# Reading the interface between a minibinder and dihydrofolate reductase

The starting design is a 64-residue minibinder that sets two helices and their connecting loop against an archaeal dihydrofolate reductase. All structures and binding effects described here come from computation, not measurement.

Target: MPLHLIWAEDEAGGIGRDGDLPWRQRTDLQRFKALTLGHPVVMGRRTWESLPFPLPGRENLVLTRDLSWSDEGLERTTLEEVKARSEAGETLFVIGGGEIYALTLDEAAVVHRTVVHITVEGADTHAPAMDTTWSLHSSETVPAQEGDQHDQTFEHWTRL

Starting binder: PTKKEAKAFLKKLDEVVDKFKKPPTSKQKREMRALYKLYLAGKKTEEQVTAEVIAIMERPENQQ

Backbone model:
């Protein structure tokens, strides 16, 4: 079972602005939950600190080199441990932020990408570039539902 | 609370938030995180935190 990355970006690849998500997309959050539930999730410190709570039903793992930092309920991991667990057959999801996506993309076999149908002015964090080894396996455009601000396209990417 | 009790409470909190039409804003998420930390520290009960999370989600920007 390979390493998966999952993110949402605007039409220009923007994933954040000033530490905030520049949209509210209930449908995308429900999809995120459905895909990740029951699997370990891997994130950076800023993403951990942005959560309202640790994600229920999932092992919450924080990839950080700052051993002097502590937080309630924190479980640390390393890139070496993530790779070893993936190679042993676990499905793990990298859930952000941009630095962690960039650090882990080379180890990933699957990317779950949401494209939100907007271009946000002043985005300061962007999704990593996916090179030509990545192939779009499927996509589905879903119009804005209750709790969404925008239409969105859900994409499943795999390695050639 | 024990680890088992906290995990069960997280599931309940997630279900509470999921009932609302719109997801919380980033500011609201930070407020909820502070409440959860008070629960873990034993400074607020499950009932207190649940009530305060509901109050946050009922703010006009979430429209219920």
């Amino acid at each position: 079972m390979p390493l998966h990355l999952i993110w949402a970006e605007d039409e220009a690849g923007g994933i954040g602005r000033d530490g905030d998500l520049p949209w509210r997309q209930r449908t995308d959050l429900q999809r995120f939950k459905a895909l990740t539930l029951g699997h370990p999730v891997v994130m950076g410190r800023r993403t951990w600190e942005s959560l309202p709570f640790p994600l229920p039903g999932r092992e919450n793992l924080v990839l950080t080199r700052d051993l002097s930092w502590s937080d309630e309920g924190l479980e640390r991991t390393t890139l070496e441990e993530v790779k070893a667990r993936s190679e042993a057959g676990e499905t793990l999801f990298v859930i952000g932020g941009g630095e962690i996506y960039a650090l882990t993309l080379d180890e990933a076999a699957v990317v779950h990408r949401t494209v939100v149908h907007i271009t946000v002015e002043g985005a300061d964090t962007h999704a990593p570039a996916m090179d030509t080894t990545w192939s779009l396996h499927s996509s589905e455009t879903v119009p804005a539902q209750e709790g969404d601000q925008h239409d969105q396209t859900f994409e499943h990417w795999t390695r050639l | 609370p024990t680890k088992k009790e906290a995990k069960a409470f997280l599931k309940k909190l997630d279900e509470v938030v999921d009932k609302f039409k719109k997801p919380p804003t980033s500011k609201q998420k930070r407020e909820m995180r502070a409440l959860y930390k008070l629960y873990l520290a034993g400074k607020k009960t499950e009932e207190q935190v649940t009530a305060e999370v509901i109050a946050i989600m009922e703010r006009p920007e979430n429209q219920q």

The binder's L10 and L13 in helix 1, with M32 and Y36 in helix 2, gather around a hydrophobic loop formed by target P52, F53 and P54. On either side, binder aspartates pair with target K33 and basic side chains pair with target D71. The connecting loop runs past target R24 and R26.

Each step mutates the incumbent, the best design so far. Residues belong to the binder unless marked as the target's.

## Step 1: S26→A

In helix 2, S26 touches and hydrogen-bonds to target D20. Does S26→A improve, impair or maintain binding?

Prediction: It likely maintains it. Alanine loses the hydrogen bond but still rests against target D20, suggesting that the hydroxyl adds little. A tie leaves the incumbent in place.

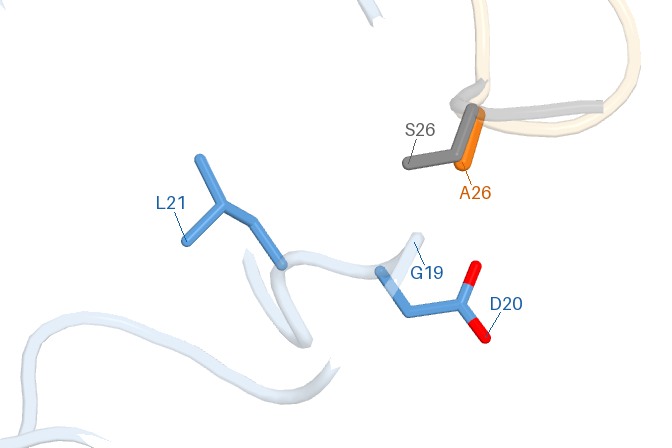
S26→A beside target G19, D20 and L21, with the old side chain gray, the new one orange and target residues blue. In every panel, a dashed line is a polar contact in that particular model; only those that persist from model to model count as bonds in the text.

## Step 2: D18→K and K29→M

D18 in helix 1 forms a salt bridge with target K33 and a backbone hydrogen bond to target R26. K29 in helix 2 lies against target P52. Is there any binding penalty from D18→K with K29→M?

Prediction: Yes, a large one. M29 and K18 keep the proline contact and backbone bond, but K18 puts a positive charge beside target K33, and F20 loses its bond to target R26. Repulsion is the likely cause, though neither mutation is tested alone.

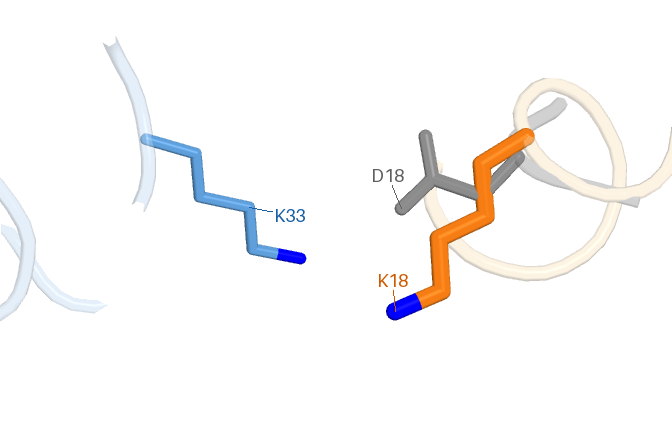
D18→K beside target K33.

## Step 3: M32→G and K37→N

In helix 2, M32 covers target P52 and F53, while K37 pairs with target D71. After M32→G and K37→N, does the binder hold on more or less tightly?

Prediction: Less tightly, it seems. Both new residues only graze the target, and R33 also loses its salt bridge to target D71. Lost packing and lost charge pairing may both contribute, as may glycine's tendency to loosen helices.

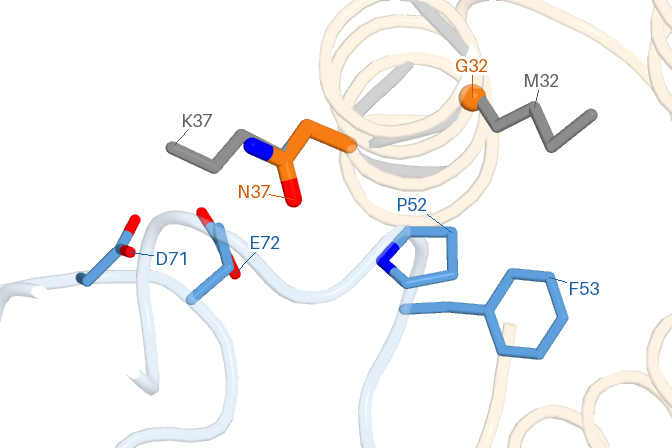
M32→G and K37→N with target P52, F53, D71 and E72.

## Step 4: R33→E and L40→V

R33 in helix 2 hydrogen-bonds to the backbone of target W48 and P52, touches target E49 and pairs with target D71. Farther along, L40 brushes target E72. If only improved binders are worth making, does R33→E with L40→V qualify?

Prediction: It doesn't; expected binding drops sharply. The variant cannot be placed reliably, so its contacts are unknown. Glutamate would plausibly be repelled by the acidic patch that arginine complements.

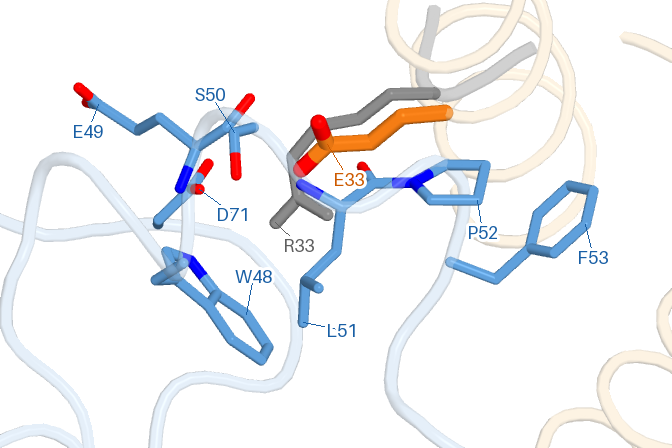
R33→E, overlaid on the incumbent's pose, with target W48 through F53 and D71.

## Step 5: M32→L and K37→D

M32 meets target P52 and F53, and K37 bridges to target D71. If built, would the variant with M32→L and K37→D beat the incumbent?

Prediction: Probably not; they would be even. Leucine keeps both hydrophobic contacts and V17 reaches target F53, while D37 finds no lasting partner. The K37 salt bridge seems dispensable when this packing survives.

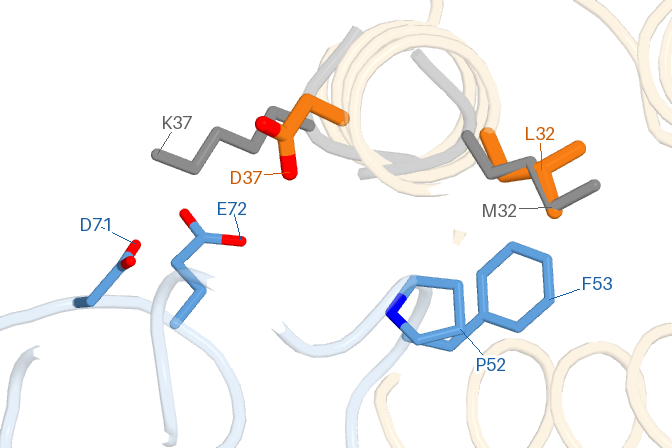
M32→L and K37→D with target P52, F53, D71 and E72.

## Step 6: K22→F and N62→L

K22 in the connecting loop lies against target R24, which shares its charge. N62, near the binder's end, grazes the same arginine. Do K22→F and N62→L improve, impair or maintain binding?

Prediction: They likely improve it, and this variant becomes the incumbent. F22 meets target R24 and G147, and the L62 backbone hydrogen-bonds to target R24 in place of E61's. K21 loses its salt bridge to target E146. Relieved repulsion or the rearranged tail could explain the gain.

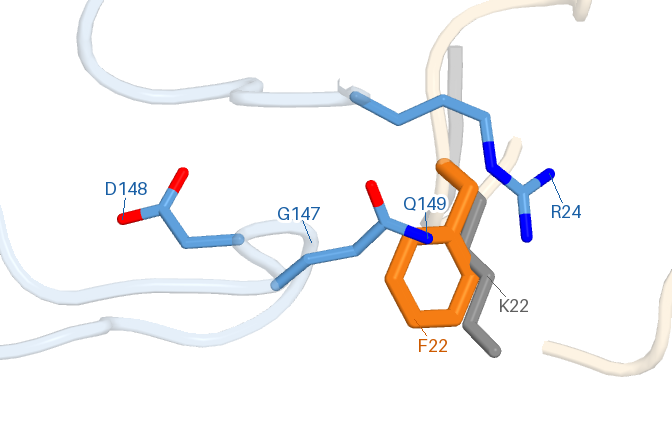
K22→F with target R24, G147, D148 and Q149.

## Step 7: F20→Y and Y36→W

Loop residue F20 bonds through its backbone to target R26, and Y36 leans on target F53 and P54. Do F20→Y and Y36→W carry a binding penalty?

Prediction: None, and no bonus either. The same contacts persist, probably because both positions stay aromatic and the bond at 20 uses only backbone.

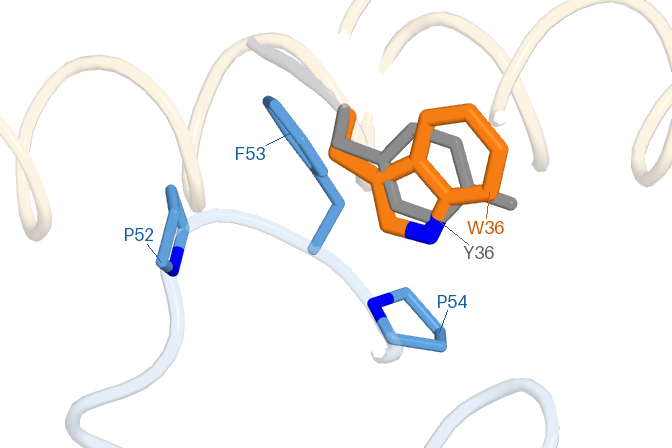
Y36→W with target P52, F53 and P54.

## Step 8: D14→E

D14 in helix 1 pairs with target K33 and touches target P56. After D14→E, is binding tighter or looser?

Prediction: Apparently neither. The longer glutamate keeps both partners and adds a salt bridge to target R58. Its greater flexibility may offset that gain.

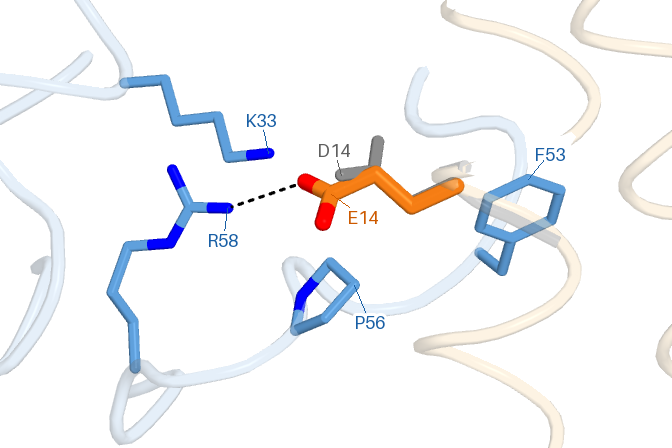
D14→E with target K33, F53, P56 and R58.

## Step 9: T25→S and S26→A

Where the loop enters helix 2, T25 touches target R24 and S26 touches target D20. Does T25→S with S26→A qualify as an improvement?

Prediction: It doesn't; modelled binding is flat. S25 keeps only a glancing contact, while the A26 backbone hydrogen-bonds to target D20 and K29 gains a salt bridge there. These small changes may cancel.

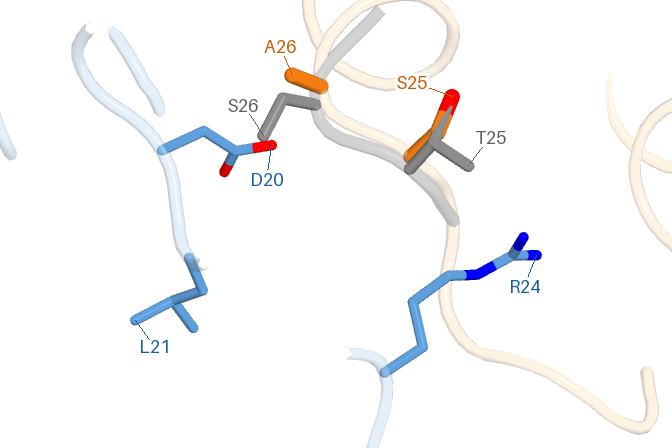
T25→S and S26→A with target D20, L21 and R24.

## Step 10: M32→I

In the incumbent, M32 rests only against target P52. Would an M32→I variant bind better?

Prediction: Most likely, yes, and it becomes the incumbent. Isoleucine engages both target P52 and F53, and D14 and V17 now reach that phenylalanine too. The branched, less flexible side chain may seat the helices more snugly around the ring.

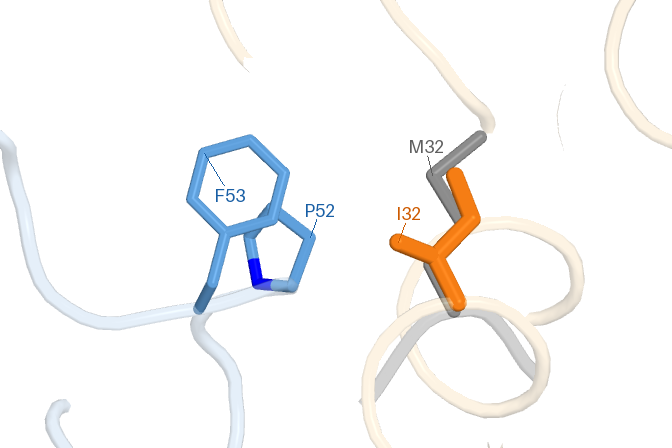
M32→I with target P52 and F53.

## Step 11: R33→M and K37→Q

The R33 side chain now hydrogen-bonds to the backbone of target W48 and L51, and both R33 and K37 pair with target D71. Do R33→M and K37→Q improve, impair or maintain binding?

Prediction: They likely impair it severely. Methionine lies along target W48 and L51 through P54, and Q37 bonds to the backbone of target E72, but arginine's side-chain hydrogen bonds and both salt bridges vanish. Hydrophobic contact seems a poor substitute here.

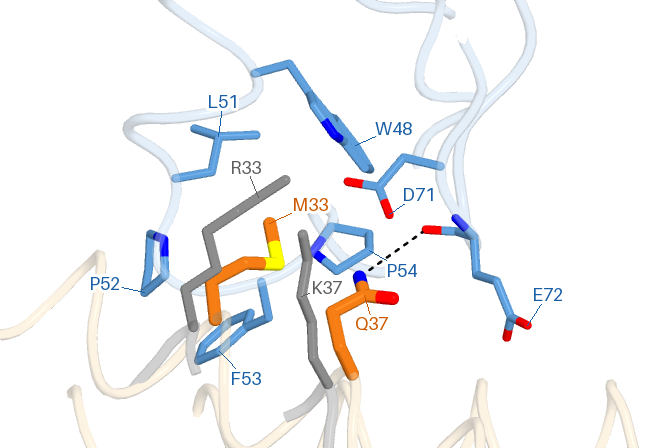
R33→M and K37→Q with target W48, L51 through P54, D71 and E72.

## Step 12: I32→W and R33→V

I32 fits against target P52 and F53, beside R33 and its bonds to target W48, L51 and D71. Is there a binding penalty from I32→W with R33→V?

Prediction: Yes, a heavy one, and no dependable bound arrangement emerges. Tryptophan may be too bulky, and valine cannot make arginine's polar bonds; either could be responsible.

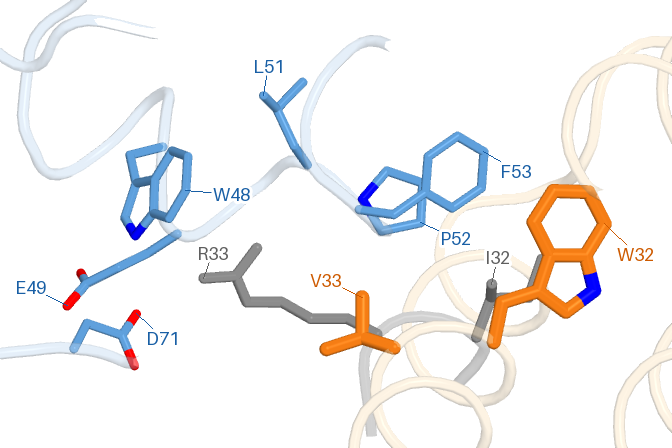
I32→W and R33→V with target W48, E49, L51, P52, F53 and D71.

## Step 13: D18→L and Y36→R

D18 bonds to target R26, Q30 and K33, while Y36 covers target F53 and P54. After D18→L and Y36→R, does the binder grip more or less firmly?

Prediction: Far less firmly, it seems, and its placement is uncertain. Leucine cannot pair with a lysine, and arginine brings charge to a hydrophobic patch, so both mutations are plausible causes.

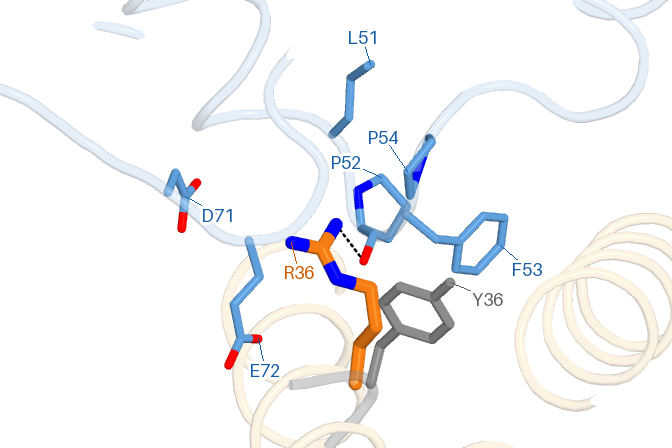
Y36→R with target L51 through P54, D71 and E72.

## Step 14: D14→E and R33→V

D14 contacts target K33, F53 and P56, and R33 bonds to target W48, L51, P52 and D71. On a budget reserved for better binders, does D14→E with R33→V qualify?

Prediction: It doesn't; computed binding falls steeply, leaving no trustworthy pose. Since D14→E alone is neutral in step 8, losing the arginine is the probable cause.

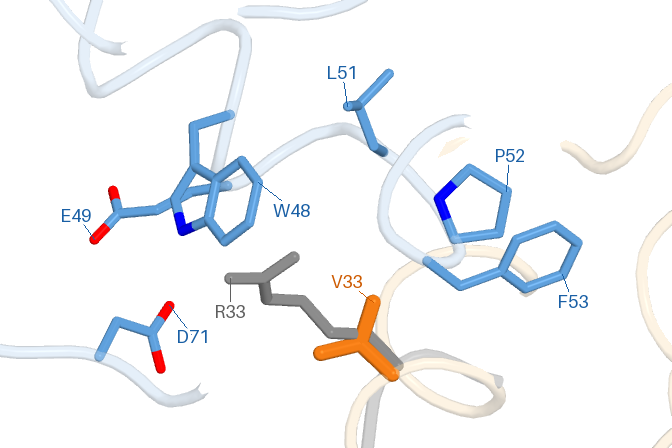
R33→V with target W48, E49, L51, P52, F53 and D71.

## Step 15: D18→E and S26→R

D18 bonds to target R26, Q30 and K33, and S26 to target D20. Would a variant carrying D18→E and S26→R beat the incumbent?

Prediction: Probably not; they would tie. E18 keeps the salt bridge but releases target Q30, and F20 loses its bond to target R26. The new arginine hydrogen-bonds to the backbone of the target's own D18. Retaining negative charge near target K33 may be what matters.

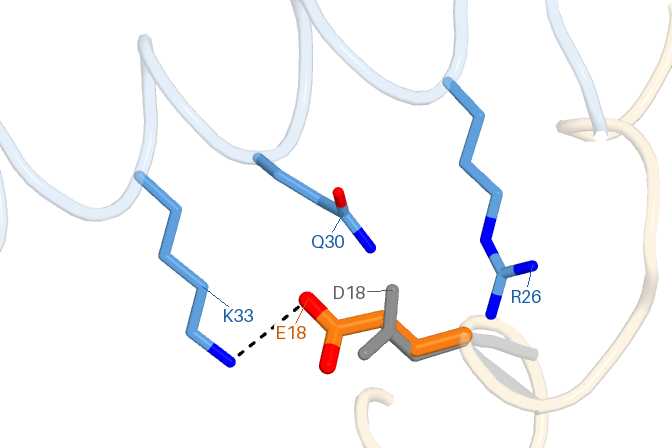
D18→E with target R26, Q30 and K33.

## Step 16: L10→A and V17→L

In helix 1, L10 touches target F53 and P54, and V17 touches target F53. Do L10→A and V17→L improve, impair or maintain binding?

Prediction: They likely improve it, giving a new incumbent. Both residues still meet target F53. K11 reaches target P56 and E61 pairs with target R24, though R33 loses its backbone bond to target P52. Shifting bulk along the helix may improve the fit, but neither mutation can be credited separately.

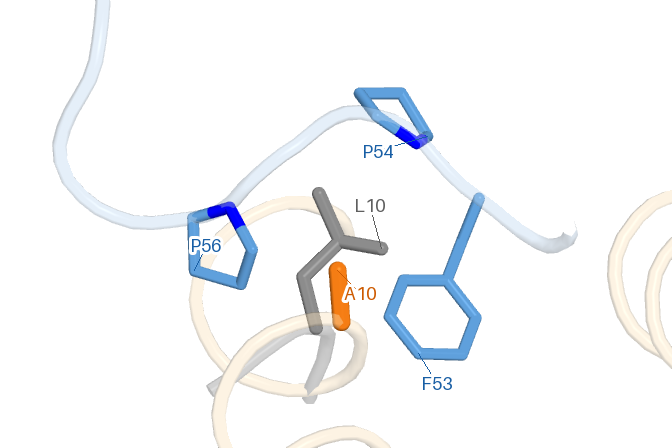
L10→A with target F53, P54 and P56.

## Step 17: D14→E and K29→M

D14 contacts target K33, F53 and P56, and K29 lies along target P52. Do D14→E and K29→M cost any binding?

Prediction: No, but they add none either. E14 again gains a salt bridge to target R58, and M29 preserves the proline contact, suggesting that position 29 serves mainly through its carbon chain.

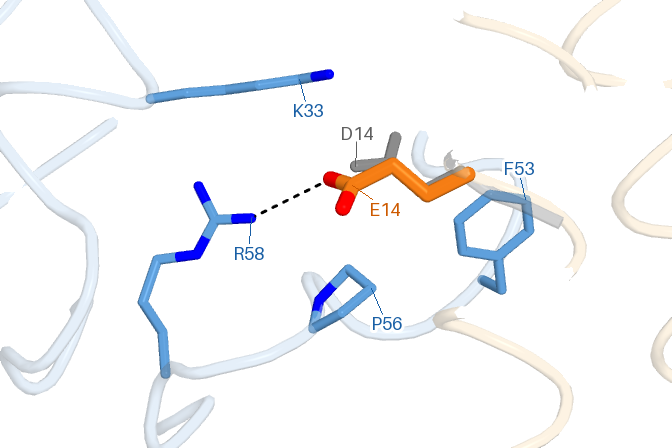
D14→E with target K33, F53, P56 and R58.

## Step 18: K11→Y and Y36→L

K11 in helix 1 touches target P56, and Y36 spans target F53 and P54. After K11→Y and Y36→L, is binding stronger or weaker?

Prediction: Weaker, it seems. Y11 adds contact with target G57, but L36 no longer reaches target P54. A broad ring probably suits position 36 better, although K11→Y may share responsibility.

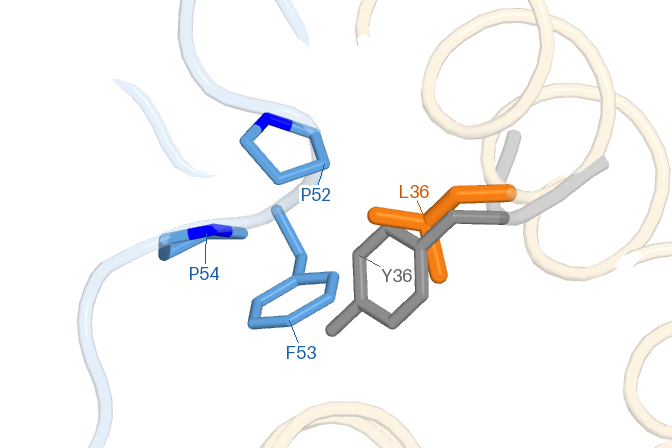
Y36→L with target P52, F53 and P54.

## Step 19: F22→K

F22 sits against target R24 and G147. Does F22→K, which restores the starting residue, qualify as an improvement?

Prediction: It doesn't; expected binding stays level. Lysine again faces the like charge of target R24, but P23 hydrogen-bonds to that arginine, K21 pairs with target E146 and R30 pairs with target D20. These may compensate, or the gain in step 6 may owe more to N62→L.

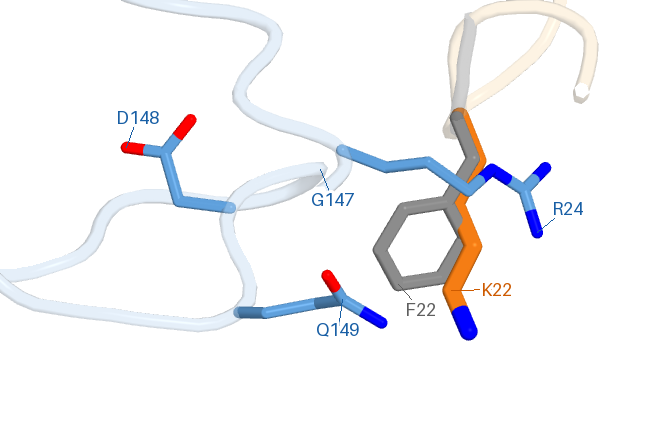
F22→K with target R24, G147, D148 and Q149.

## What this target wants

The best design is the variant from step 16, carrying L10→A, V17→L, K22→F, M32→I and N62→L. It is predicted to bind far better than the start, with a confidently modelled interface.

Final binder: PTKKEAKAFAKKLDEVLDKFKFPPTSKQKREIRALYKLYLAGKKTEEQVTAEVIAIMERPELQQ

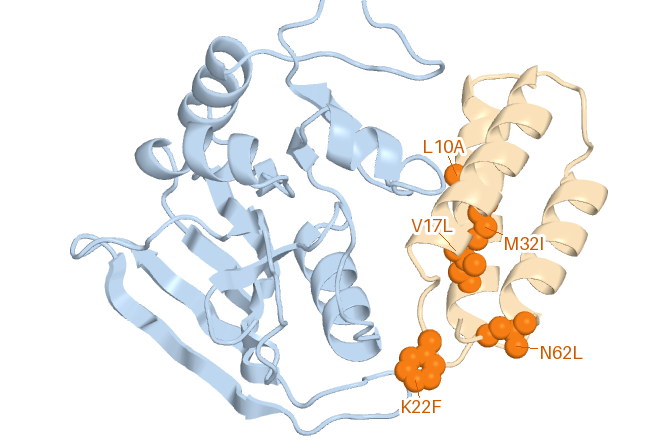
The final complex, with the target pale blue, the binder pale orange and side chains that differ from the start as orange spheres.

The predictions favor a hydrophobic cradle around target P52, F53 and P54: isoleucine at 32, an aromatic ring at 36, and A10 with L17 alongside L13. They strongly favor keeping R33, which bonds to the target's backbone and pairs with target D71. Every variant lacking it fares far worse, although each carries a second mutation. Acidic residues at 14 and 18 suit target K33, with glutamate tolerated at both.

Positions 22, 25, 26 and 29 appear more forgiving, as does 37 when nearby packing holds, and extra salt bridges do not reliably help. The predictions disfavor variants that replace R33, drop the negative charge at 18, remove the ring at 36, or put glycine or tryptophan at 32.